# Nanobody substitutions against a PemK/MazF family toxin

The target is a type II toxin-antitoxin system PemK/MazF family toxin from Saprospira grandis.

Target sequence: MSSSFEVGDVVICAVFYEERLETKRRPVVIVEKYNDSSYAVKVTSTNIPRKFPGKYKGRWIEEGSEAYKMMGLRKASFVYHQNSGATTISNVMFTHVIGRYPYIEELLQDLIEENV

Starting nanobody, numbered sequentially: EVQLVESGGGLVQPGGSLRLSCAASGRVSFIRAMAWFRQAPGQEREFVAGINLITKKTLYADSVRGRFTNSRDNSKNTLYLQMNSLRAEDTAVYYCAAATTADYSGLPNENAFDYWGQGTLVTVSS

All structures and binding effects here are model predictions, and experiments could show something different.

## CDR1, CDR2 and the target helix

For S29L+I31K+R32Y+I54L, predicted binding is much weaker than in the starting baseline. In the baseline, CDR1 residues S29 and I31 graze the target helix, and R32 rests on target L108. I54 in CDR2 sits against target Y39, L111 and I112, with a backbone hydrogen bond to N83. The variant has no reliable placement, and no single substitution can be blamed.

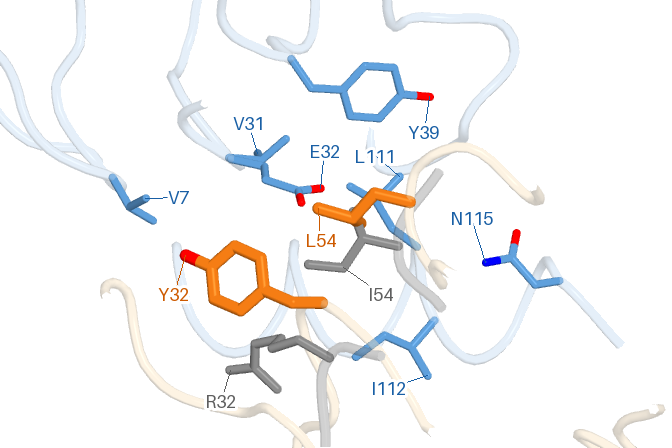
I54L and R32Y near target Y39, L111 and I112, with old side chains gray, new ones orange and target residues blue. Here and below, any dashes link polar atoms that lie close in one sampled model; only those that persist from model to model count as bonds in the text.

In the L53E+A102Q variant, the modelled association is far weaker than the baseline's. L53 lies against target I112, while A102 in CDR3 skims target V7, E32 and K33. A charge beside I112 could be costly, but the variant's position is too uncertain to tell.

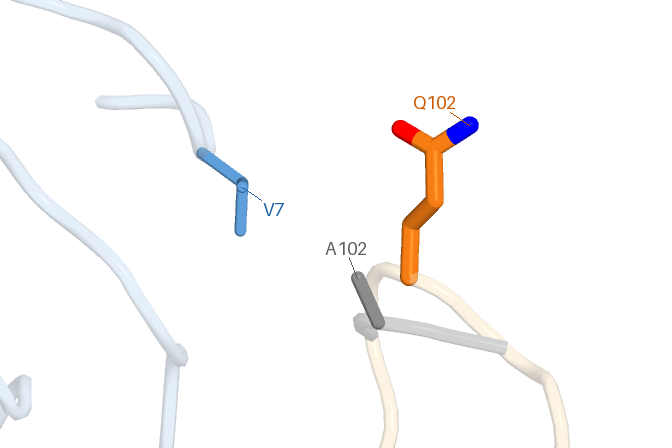
A102Q near target V7, overlaid on the baseline pose.

If R32N+I54V is applied, binding is expected to fall sharply. Both side chains shorten, possibly withdrawing from target L108 and the Y39, L111 and I112 patch, though no dependable complex shows this.

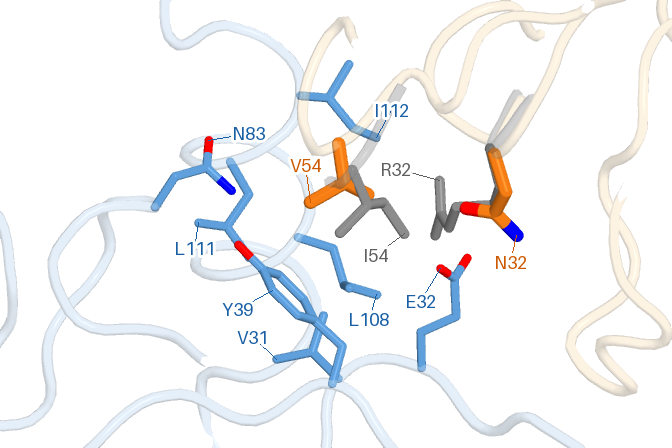
R32N and I54V near target Y39, L108 and I112, overlaid on the baseline pose.

For I54V alone, the prediction is again a large loss, with no settled binding mode. Valine is one carbon smaller, so in these surroundings the contact with target Y39, L111 and I112 may have little margin.

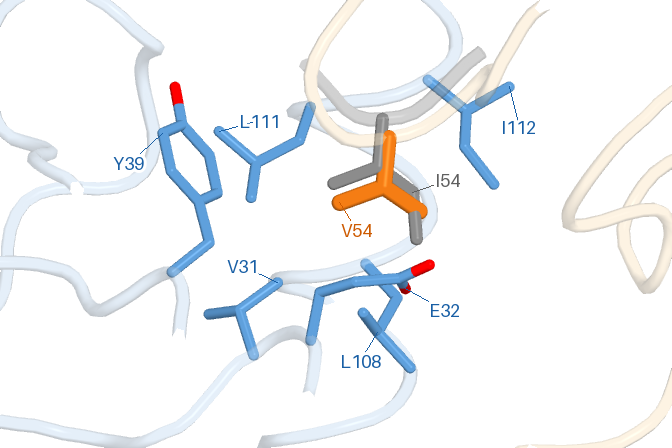
I54V near target Y39, L111 and I112.

In the S29V+L53I variant, computed binding is much weaker than the baseline's. S29 only brushes target Q109 and I112. Isoleucine keeps position 53 hydrophobic but branches nearer the backbone, which might fit target I112 poorly. Without a trustworthy placement, the cause stays open.

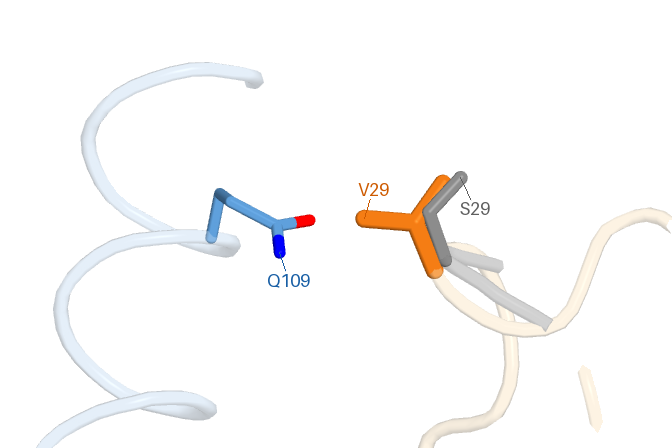
S29V near target Q109, overlaid on the baseline pose.

If R32K is applied, predicted binding drops steeply and the arrangement becomes uncertain. Lysine keeps the positive charge, so arginine's reach or flat guanidinium group may matter beside target L108.

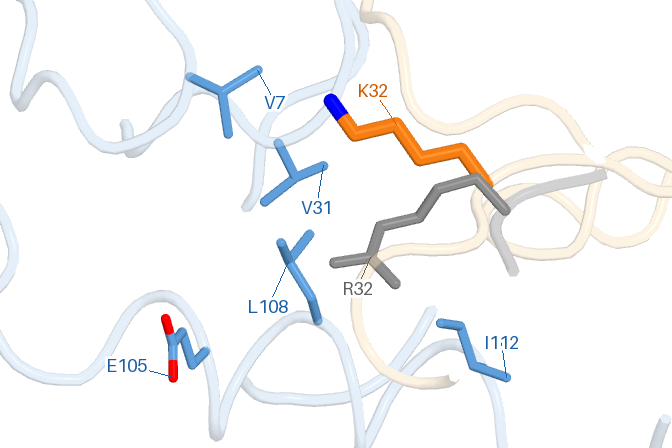
R32K near target E105 and L108.

## CDR2 along Y39 and the target's tail

For T55S, predicted binding improves, and this variant becomes the baseline. The CDR2 residue touches target Y39 both before and after, so the contacts do not explain the gain. Losing a methyl group may ease a tight fit.

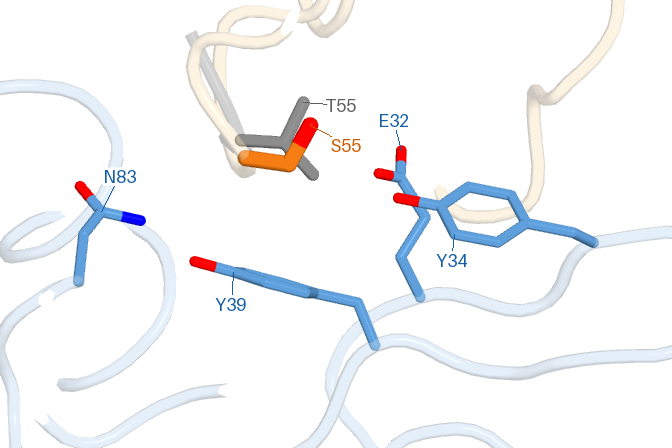
T55S near target E32, Y34 and Y39.

In the S29G+L53V+K56H+S105P variant, the modelled interaction is far weaker than the baseline's. K56 in CDR2 hydrogen bonds to the backbone of target L111, I112 and E114, which the shorter histidine may not reach. L53 meets target I112, while S29 and CDR3's S105 make only glancing contact. No credible complex separates these effects.

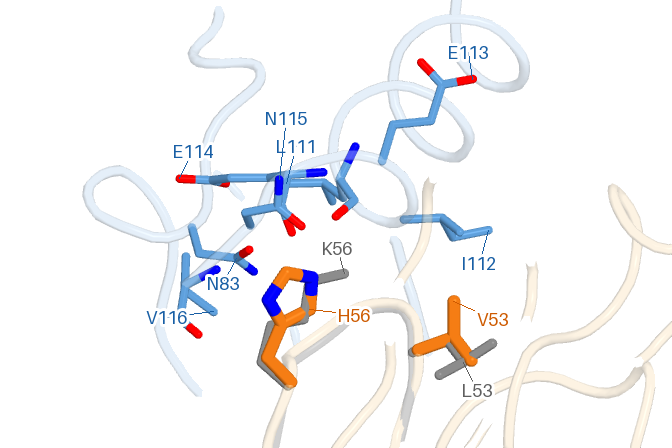
K56H and L53V near target L111, I112 and E114, overlaid on the baseline pose.

If L53A+I54A is applied, binding is expected to go down heavily. The alanines strip away much of the hydrophobic surface facing target Y39, L111 and I112. That is a plausible cause, although the variant cannot be placed with confidence.

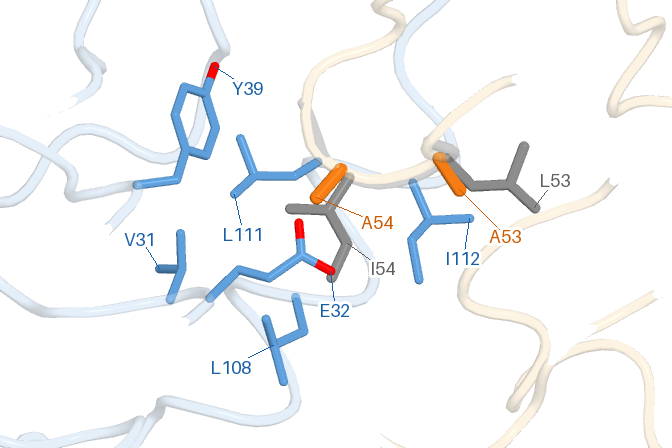
L53A and I54A near target Y39, L111 and I112, overlaid on the baseline pose.

For I54F+S55T, the computed result is a large weakening, without a reliable structure. Threonine restores the less favored methyl beside target Y39, and phenylalanine may crowd the site that I54 occupies among target E32, Y39, L111 and I112.

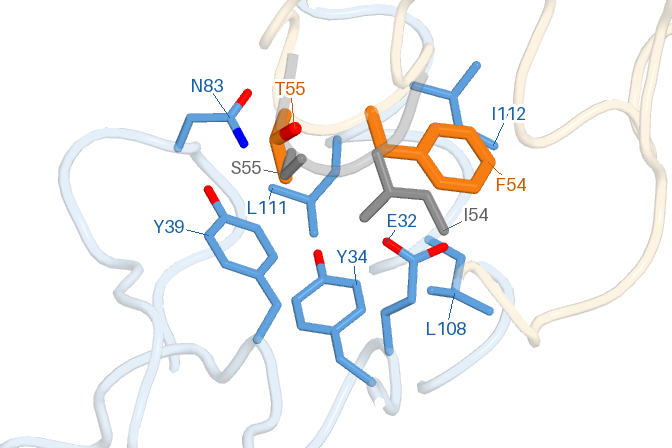
I54F and S55T near target Y39, L111 and I112, overlaid on the baseline pose.

## Around target E32 and Y34

In the S29R+N52Y variant, predicted binding is much stronger than the baseline's, and both substitutions carry forward. Position 52 in CDR2 trades a hydrogen bond to target E32 for a ring lying against E32 and Y34. R29 only grazes target E105 and Q109.

The wider interface shifts too. Binder R32 gains a salt bridge to target E105. Binder I54 reaches target V31, and its backbone hydrogen bond moves from target N83 to E32. Framework N74 loses its hydrogen bonds to target E114 and N115. The ring may help reseat the loop, but neither substitution is tested alone.

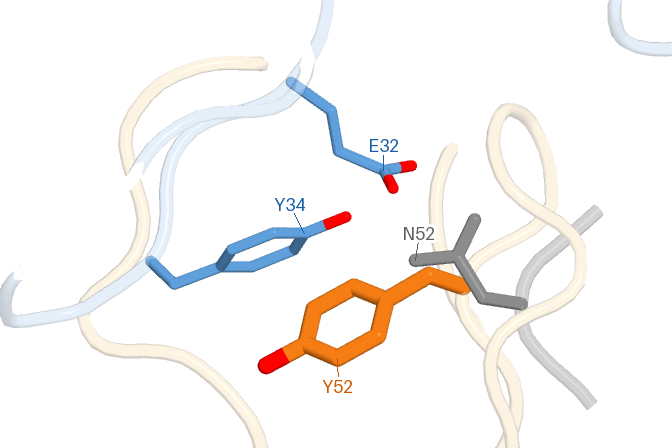
N52Y near target E32 and Y34.

If S55Y is applied, modelled binding falls sharply. In this baseline, the S55 side chain hydrogen bonds to target E32 and Y34. Tyrosine gives up those bonds, instead resting against target Y34 and Y39 and hydrogen bonding to T88. Binder I54 also loses its backbone bond to target E32. A small hydroxyl seems to suit this spot better than a bulky one.

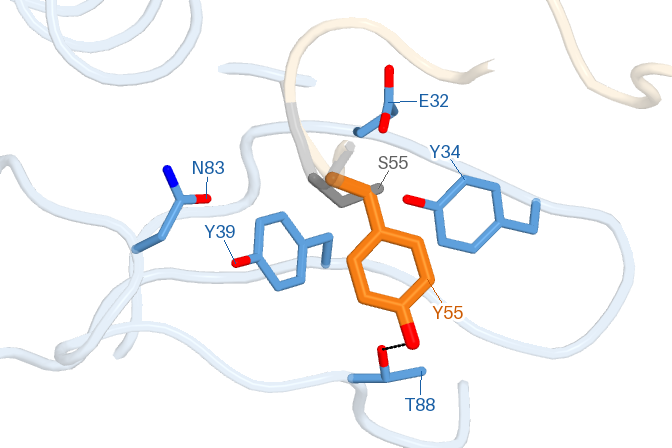
S55Y near target E32, Y34, Y39 and T88.

## The helix end and the K33 edge

For K56R, predicted binding is about unchanged, and the baseline stays. Arginine keeps lysine's hydrogen bonds to the backbone of target L111 and I112 and its contact with V116, and adds a bond to the E114 backbone. Either long, positive side chain appears suited to the carbonyls at this helix end.

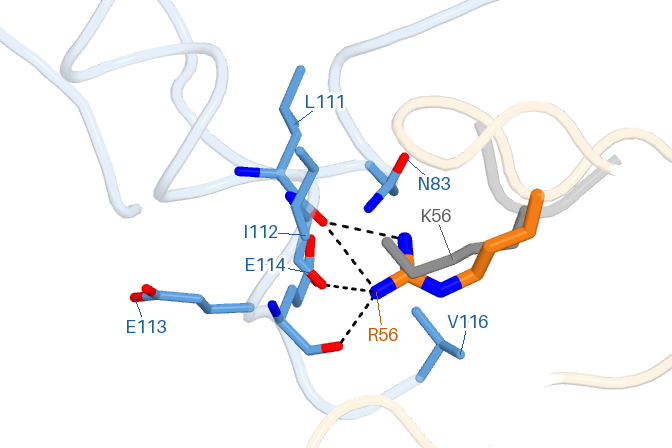
K56R near target L111, I112, E114 and V116.

In the I54V+K56R+K57R+Y104T variant, computed binding is stronger, making it the new baseline. V54 keeps most of isoleucine's contacts, losing target L108 and now resting against E32. R56 again reaches the target E114 backbone, and R57 lies against target Y34, which lysine only skimmed.

In CDR3, T104 replaces a loosely touching ring and hydrogen bonds to the backbone of target K33. Binder S105 gains a backbone-to-backbone bond with K33 and settles against K33 and Y34, while binder N74 loses a bond to the target I112 backbone. The smaller residue 104 may let CDR3 approach, though no substitution can take sole credit. I54V, very costly in the starting design, is accommodated here, so its effect probably depends on its surroundings.

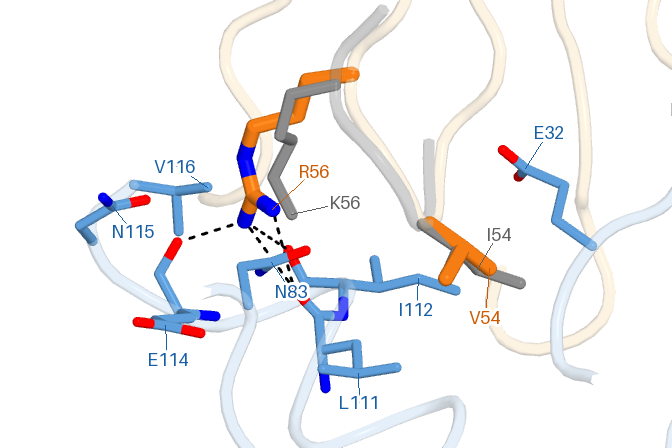
I54V and K56R near target E32, L111, I112 and E114.

If L53G+S55T+D103S+S105L is applied, binding is expected to go down substantially. G53 retains only faint contact with target I112, while T55 keeps serine's hydrogen bonds. CDR3 loses the D103 salt bridge to target K33 and the S105 contacts with K33 and Y34. Binder V54 gains a backbone bond to target N115 but leaves V31, and binder R56 releases the target L111 and I112 backbone. Both loops seem to loosen, with no single cause isolated.

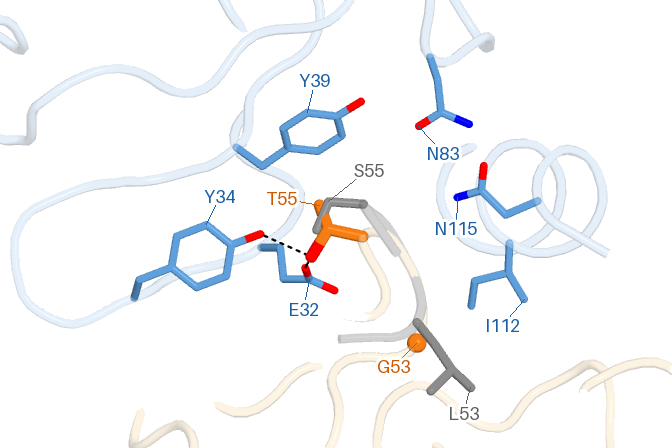
S55T and L53G near target E32, Y34, Y39 and I112.

## What the predictions favor

The best design carries S29R+N52Y+I54V+T55S+K56R+K57R+Y104T. It is predicted to bind far better than the start, with a confidently modelled interface.

Final sequence: EVQLVESGGGLVQPGGSLRLSCAASGRVRFIRAMAWFRQAPGQEREFVAGIYLVSRRTLYADSVRGRFTNSRDNSKNTLYLQMNSLRAEDTAVYYCAAATTADTSGLPNENAFDYWGQGTLVTVSS

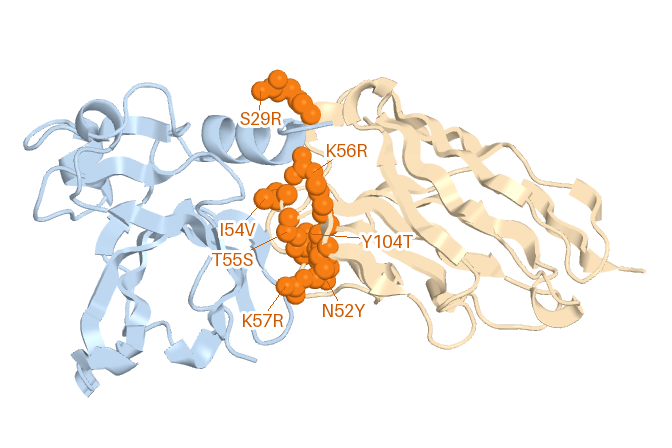
The whole final complex, with the target pale blue, the binder pale orange and side chains that differ from the start as orange spheres.

The predictions favor a CDR2 with an aliphatic center: leucine at 53 against target I112, and isoleucine or, in the final setting, valine at 54 against target V31, Y39, L111 and I112. Beside it, target E32 and Y34 suit an aromatic ring at binder 52 and a small serine at 55, with R57 also covering Y34. Binder 56 can be lysine or arginine, donating hydrogen bonds to the end of the target helix.

On the flanks, the favored CDR1 pairs R32 with target E105 and sets R29 against target Q109. The favored CDR3 offers an acid at 103 to target K33, and small polar residues at 104 and 105 that meet its backbone.

The predictions argue against bulk at binder 55 and against replacing R32, even with lysine. Every variant that replaces L53 or puts leucine, alanine or phenylalanine at 54 also fares badly, though always alongside other substitutions.